Q: The target is a DNA-binding response regulator from a Verrucomicrobiota bacterium, possibly a single domain of it.

Target sequence: MCAQAMKAGAVDFLPKPVRSKKLFDCVERALTRSTEQRRHAAEKNTARRLLDLITPREFEVMQLLITGMLNKQVGGALGITEKTVKCHRGHLMQKLGVTSVAELIGLVRKAQVPPPVRSPTKVA

Starting nanobody, numbered sequentially: EVQLVESGGGLVQAGGSLRLSCAASGSTVSDYAMGWYRQAPGKQRVVVASILDNGLTLYSNSVKGRFTISRDNAKNTVYLQMNSLKPEDTAVYYCWLLTSDRDLYWGQGTQVTVSS

A model of the two together, with the target as the first chain:
């Protein structure tokens, strides 16, 4: 992440002298992009910390639930009863502060989302 | 009817690598999830890795960084690349496939043995 202008280094980016409006717009876009990247990293870190609160078995139940498996199917996959799956499901959802599988998927996505991809041509 | 055929298991030295394959036949693809679990003798089943219909991948902590799940949708095949293998990875590895209609299918398993 650069504060850009510094690097924008590739760059016959500005053949004209400084203080043009174009230079200010370039710097402003770079700062906005940097702020968005920091926000995404914070969301990722927060999601990862939440996922560390659940036990290894709860994590395994979560992994199968987000694929779309029903509780009985999760139990079959893990060799445990549906009752036990429901127990793990309830505990993990409470620990993670989610109330649905859709919210659970959203949390997992935040924990694994790579930094936003930007076209290099827009920076260079 | 969907059938899953696993392959790629075998005996390997600790630190070595294996690539498991699980080919699905009889399935209409595009919106399915696939994954792997393993079971060592006398042990409970352990989730290894999964790949969702949207491409999101998940790994157990015991294999994260060493194993990689991938999918070739054109071949209806999921792969598990296993690197830096350890004796505790010794198990029968089973693949599974969940269709968009929530029909769940299992493979027959393939043995992986990691000698020290």
């Amino acid at each position: 992440m650069c504060a850009q202008a510094m690097k924008a280094g590739a760059v016959d980016f500005l053949p004209k002298p400084v203080r043009s409006k174009k230079l200010f717009d370039c710097v402003e876009r770079a700062l906005t992009r940097s702020t968005e990247q920091r926000r995404h990293a914070a969301e990722k870190n927060t999601a990862r910390r939440l996922l560390d609160l659940i036990t290894p078995r709860e994590f395994e139940v979560m992994q199968l639930l987000i694929t779309g498996m029903l509780n009985k199917q999760v139990g079959g996959a893990l060799g445990i009863t549906e009752k036990t799956v429901k127990c793990h499901r309830g505990h993990l959802m409470q620990k993670l502060g989610v109330t649905s599988v859709a919210e659970l998927i959203g949390l997992v996505r935040k924990a694994q989302v790579p930094p936003p991809v930007r076209s290099p041509t827009k920076v260079a | 009817e969907v059938q899953l055929v696993e392959s790629g298991g075998g005996l390997v030295q600790a630190g070595g690598s294996l690539r498991l394959s699980c080919a699905a036949s009889g399935s209409t693809v595009s919106d399915y999830a696939m994954g792997w679990y393993r079971q060592a003798p006398g042990k409970q089943r352990v989730v290894v890795a999964s790949i969702l219909d949207n491409g999101l991948t998940l790994y157990s902590n015991s294999v994260k960084g060493r194993f990689t799940i991938s999918r070739d949708n054109a071949k209806n095949t999921v792969y598990l690349q296993m690197n830096s293998l350890k004796p505790e990875d010794t198990a029968v590895y089973y693949c599974w496939l969940l269709t968009s209609d929530r029909d769940l299918y299992w493979g027959q398993g393939t043995q992986v043995t990691v000698s020290s």

A: All structures and effects on binding here come from computational prediction, not measurement.

Q: What do L98I and R102Y, both in CDR3, do to the binder's predicted affinity?

A: They lower it sharply. In the starting design, our first reference, L98 rests against the target's T67, G68 and M69, while R102 lies against target L70 and makes a backbone hydrogen bond to Q73. The variant has no reliable placement, so neither mutation can be singled out.

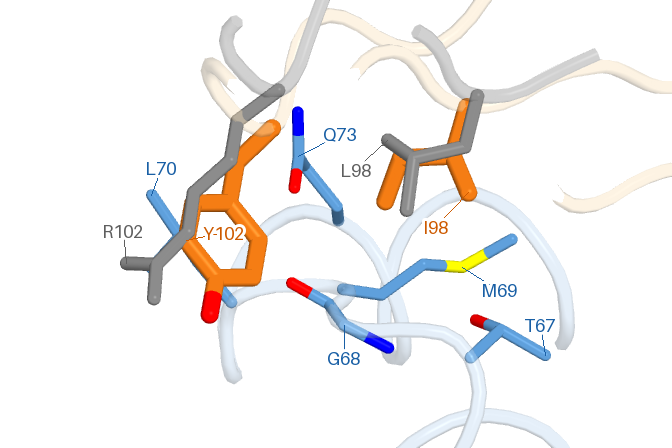
L98I and R102Y overlaid on the reference pose near target T67 to L70 and Q73, with old side chains gray, new ones orange and target residues blue. Dashes in these pictures mark polar contacts in a single prediction; the text goes by what most predictions agree on, which may be fewer bonds.

Q: Is the predicted effect of L52G and T57S, in CDR2, positive, negative or null?

A: Positive, and this variant becomes the reference. Glycine gives up the leucine's contact with target I66 and T67, while serine keeps the backbone hydrogen bond to target Q112. The binder's L56 now reaches target V108 and its L58 gains a backbone hydrogen bond to Q63, though L98 loses T67. Less bulk may let CDR2 settle more closely.

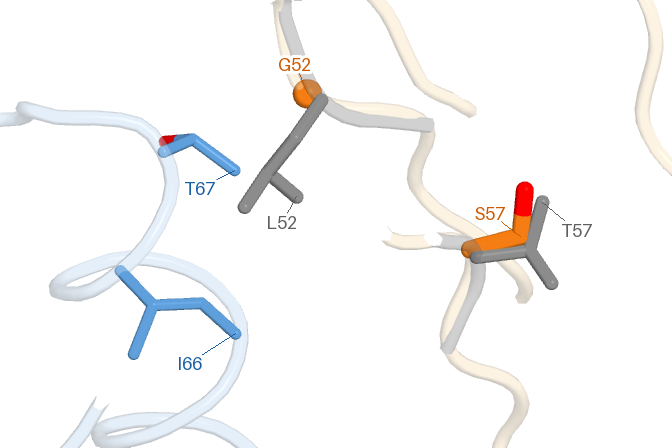
L52G and T57S, with target I66 and T67.

Q: Does the variant with Y59L in CDR2 and L104F in CDR3 retain less predicted affinity than the reference?

A: Yes, it retains less, so the reference stays. Either residue at binder position 59 only grazes target F59 and Q63. At 104, phenylalanine keeps target M69 but trades Q73 for A77. That exchange may be costly, though the mutation is not isolated.

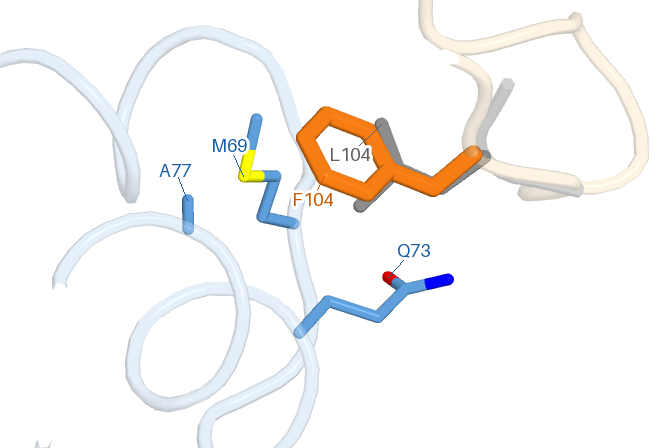
L104F, with target M69, Q73 and A77.

Q: What does L98W alone do to predicted affinity?

A: It lowers it greatly. Leucine fits against G68 and M69 in a target loop, whereas tryptophan leaves the binder without a dependable pose. The large, rigid ring probably cannot be accommodated there.

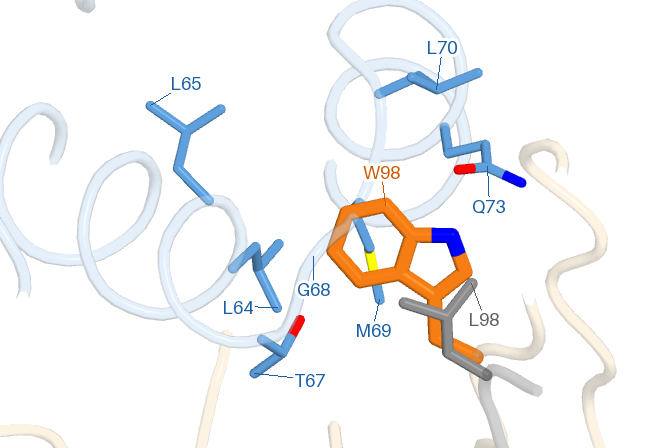
L98W overlaid on the reference pose, with target L64, L65, T67 to L70 and Q73.

Q: Is the modelled effect of A33S in CDR1 and S50T in CDR2 positive, negative or null?

A: Positive, and both are carried forward. Serine keeps alanine's contact with target T67 and adds a hydrogen bond to its backbone. Threonine, with its extra methyl group, sits against target Q63 and T67, which S50 only brushed. Both plausibly improve the fit with little added bulk.

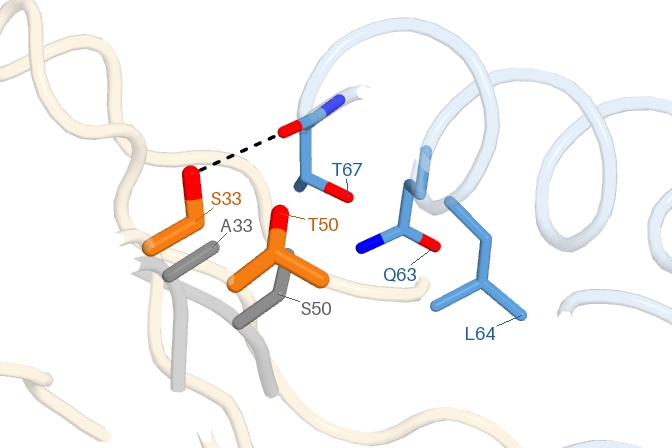
A33S and S50T, with target Q63, L64 and T67.

Q: Does the variant with G55P in CDR2 and L98F retain less predicted affinity than the reference?

A: Yes, far less. Neither glycine nor proline at 55 consistently meets the target. F98 adds target T67 to G68 and M69, but the binder shifts. Its S33 loses the hydrogen bond to T67, V47 loses its backbone bond to target E60, and T50 leaves Q63. The bulkier ring or a stiffened CDR2 could be responsible.

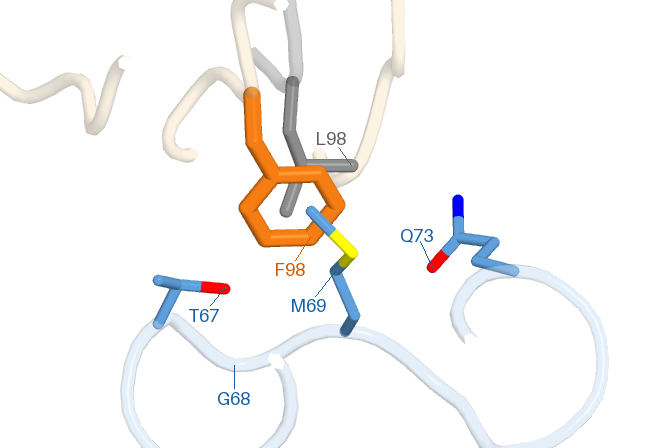
L98F, with target T67, G68, M69 and Q73.

Q: What do S33Q and L104V do to expected affinity?

A: They lower it steeply, and no convincing pose emerges. Glutamine may be too long for the spot where serine bonds to target T67, and valine may be too short to replace leucine against target M69 and Q73. Their effects cannot be separated.

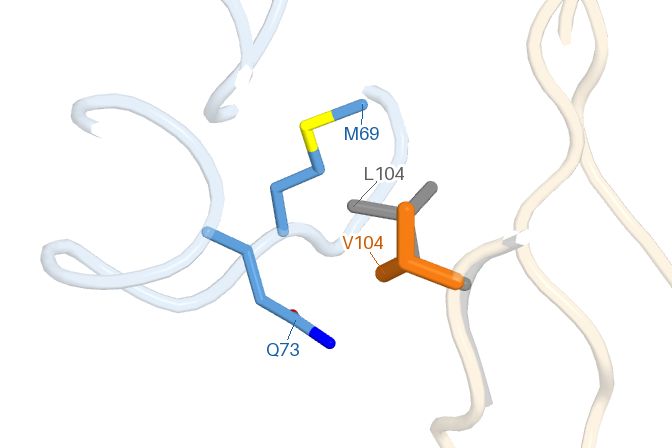
L104V overlaid on the reference pose, with target M69 and Q73.

Q: Is the predicted effect of L56F and L58F, in CDR2, positive, negative or null?

A: Strongly negative. F56 extends from target V108 to Q112 and V113. F58 keeps target Q63, I66 and V108 and adds F59 and Q112, but loses the backbone hydrogen bond to Q63. The binder's S33 also loses its bond to T67, and T50 leaves Q63. The rings touch more surface but seem to disturb the fit nearby.

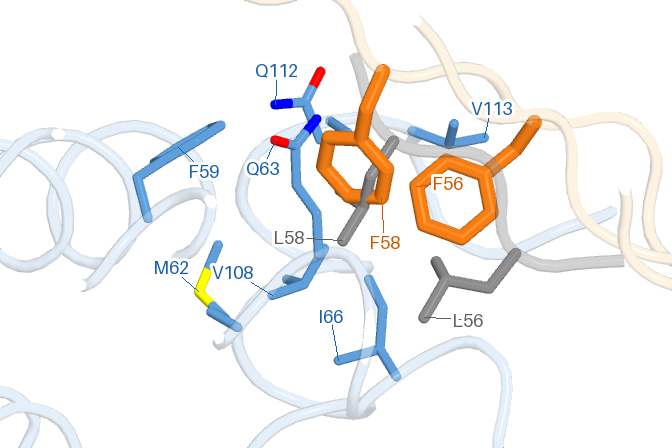
L56F and L58F, with target F59, M62, Q63, I66, V108, Q112 and V113.

Q: Does the L98Y variant retain less computed affinity than the reference?

A: Yes, much less. Tyrosine keeps target G68 and M69, adds T67 and Q73, and hydrogen-bonds to Q73 and the G68 backbone. But the binder's S33 and R102 lose their bonds to the backbones of T67 and G68, respectively, and T50 leaves T67. An aromatic ring at 98 apparently disrupts more than it contributes.

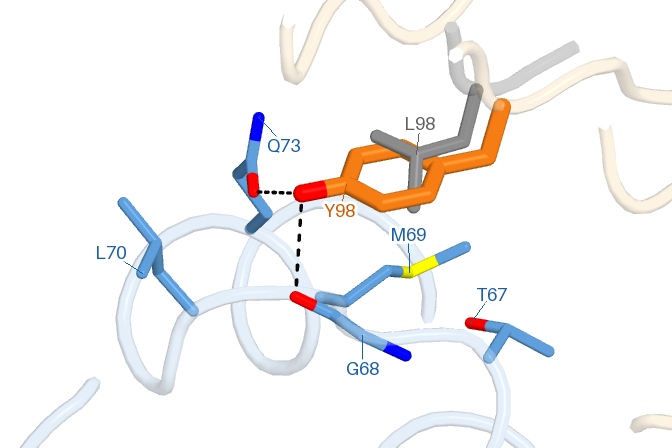
L98Y, with target T67 to L70 and Q73.

Q: What do Y59R and R102P do to predicted affinity?

A: Nothing meaningful; it holds steady and the reference is unchanged. Binder position 59 still only skims the target. Proline loses arginine's hydrogen bond to the target's G68 backbone but keeps the L70 contact and the backbone bond to Q73. Arginine therefore seems dispensable at 102, at least in this pairing.

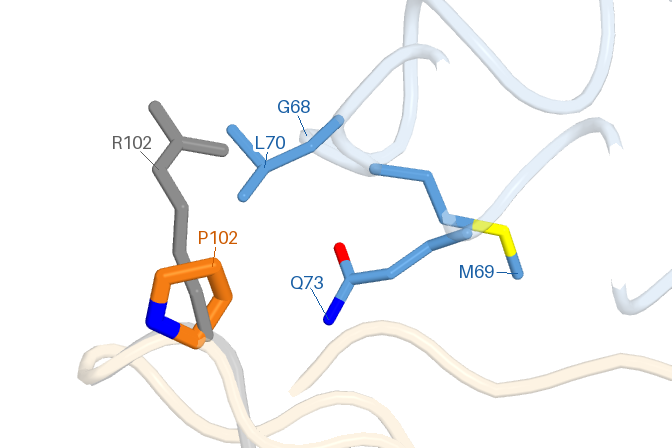
R102P, with target G68, M69, L70 and Q73.

Q: Is the expected effect of W96N and R102Q, in CDR3, positive, negative or null?

A: Heavily negative, with no trustworthy pose. W96 spans target L64, T67 and M69, a largely nonpolar patch that a small, polar asparagine would cover poorly. Since proline was tolerated at 102, losing tryptophan is the likelier cause, though R102Q may contribute.

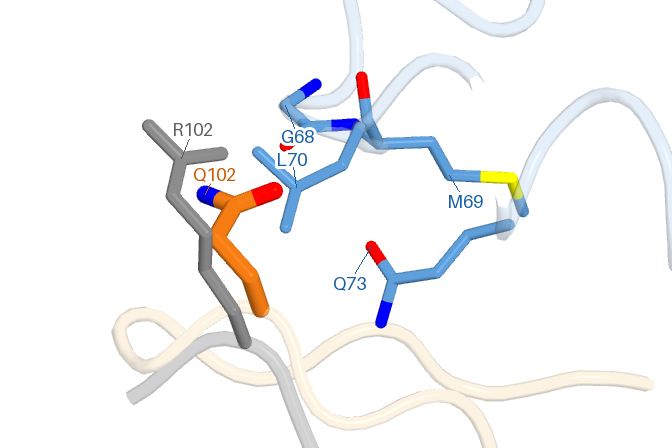
R102Q overlaid on the reference pose, with target G68, M69, L70 and Q73.

Q: Does the variant with D53N, in CDR2, retain less predicted affinity than the reference?

A: No, it holds more and becomes the reference. The mutation removes a negative charge at nearly constant size. Neither residue makes lasting contact with the target, so the contacts do not explain the gain.

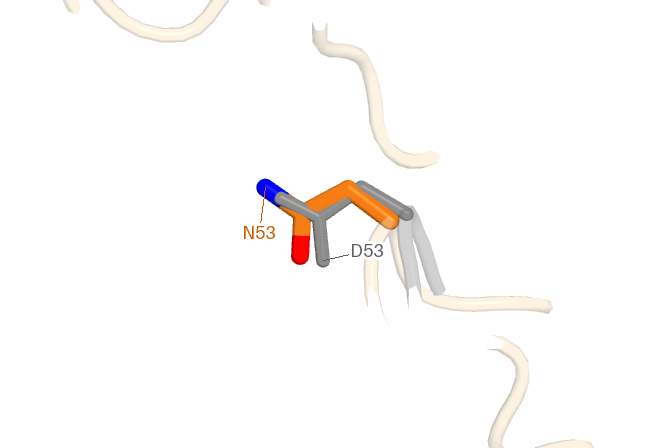
D53N, with no target residue near enough to draw.

Q: What do the reversions T50S and S57T do to modelled affinity?

A: They lower it. Serine at 50 only brushes target Q63 and T67, where threonine sat snugly. The binder's T57 keeps the backbone hydrogen bond to target Q112, and its L58 picks up target F59. The looser fit at 50 is the more evident loss.

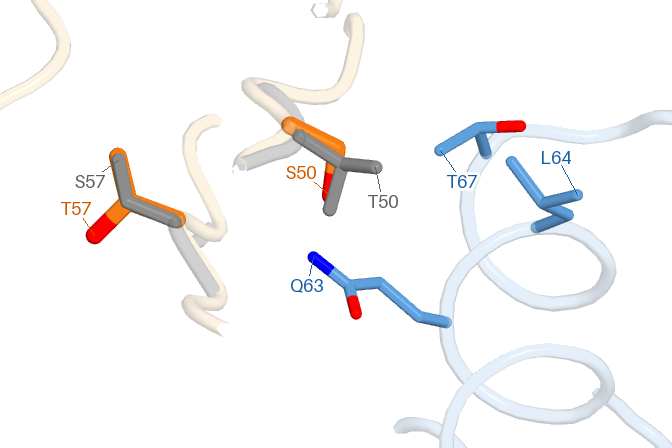
T50S and S57T, with target Q63, L64 and T67.

Q: Is the predicted effect of S57T with L58F positive, negative or null?

A: Negative. Binder position 57 keeps its bond to target Q112. F58 adds target F59 and M62 but again loses the backbone bond to Q63. The binder's T50 gains a hydrogen bond to Q63 while leaving T67, and N54 gains a backbone bond to target R109. Leucine seems the better fit at 58, though phenylalanine is not tested alone.

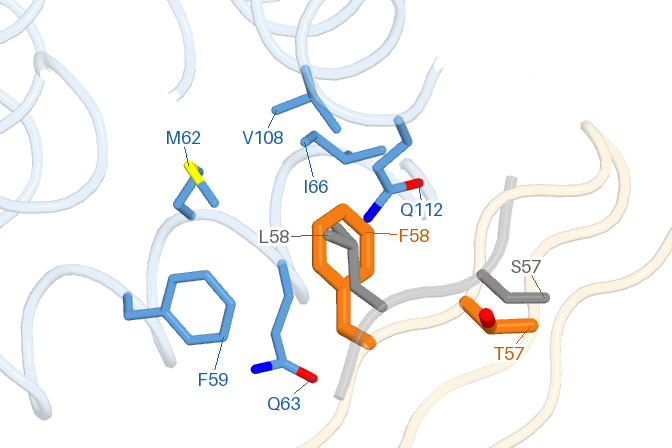
S57T and L58F, with target F59, M62, Q63, I66, V108 and Q112.

Q: Does the variant with T50S alone retain less predicted affinity than the reference?

A: Yes, it retains less. Close contact with target Q63 and T67 again fades to a light touch. This isolates position 50 and suggests that threonine's methyl group fills useful space against the target helix.

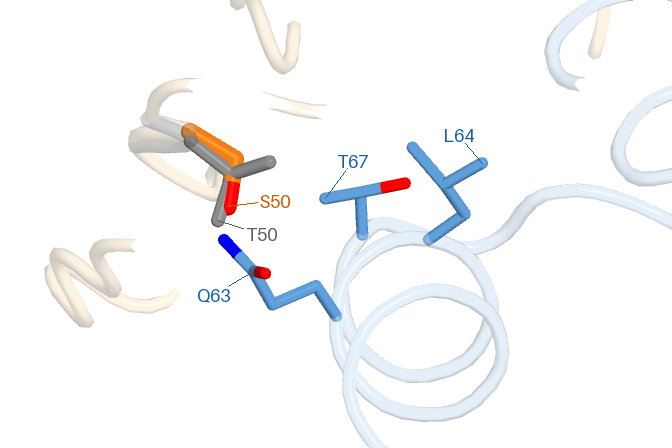
T50S, with target Q63, L64 and T67.

Q: What do Y59W and R102E do to predicted affinity?

A: They lower it markedly. Tryptophan at 59 still hardly reaches the target. Glutamate keeps target L70 and the backbone bond to Q73 but loses the bond to G68. The pose moves, and the binder's L58 loses its backbone bond to target Q63. Proline also lacked the G68 bond, so the charge reversal or the bulk at 59 is a likelier cause.

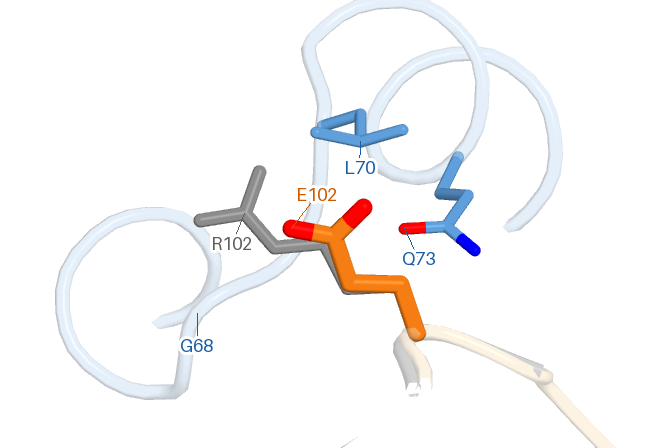
R102E, with target G68, L70 and Q73.

Q: Which design comes out best overall?

A: The one carrying A33S, S50T, L52G, D53N and T57S. It is predicted to bind far better than the start, with moderate confidence in its interface.

Final sequence: EVQLVESGGGLVQAGGSLRLSCAASGSTVSDYSMGWYRQAPGKQRVVVATIGNNGLSLYSNSVKGRFTISRDNAKNTVYLQMNSLKPEDTAVYYCWLLTSDRDLYWGQGTQVTVSS

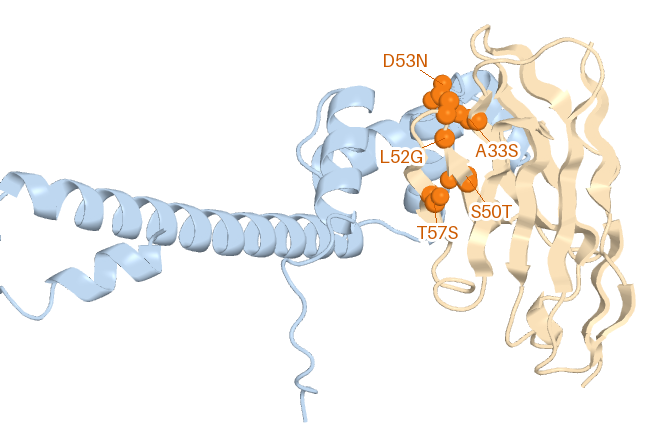
The final complex, with the target pale blue, the binder pale orange and side chains that differ from the start as orange spheres.

Q: What does this target want from a binder?

A: The predictions favor small hydroxyl side chains against the target's Q63 and T67, with serine at binder position 33 and threonine at 50. They favor leucines at 56 and 58 against target I66 and V108, and binder W96, L98 and L104 around target M69. Glycine at 52 with serine at 57 is preferred as a pair, as is asparagine over aspartate at 53.

Binder positions 57, 58 and 102 make backbone hydrogen bonds to target Q112, Q63 and Q73, respectively. The framework's R45, V47 and W106, never varied, cover target R57, E60, Q63, L64 and G76 to L78.

The clearest things to avoid are aromatic rings at 98 and serine at 50. Paired mutations also caution against rings at 56, 58 and 104, a long side chain at 33, a small polar one at 96 and a negative charge at 102. Extra contacts tend not to pay in these predictions when they disturb the fit around target Q63 and T67.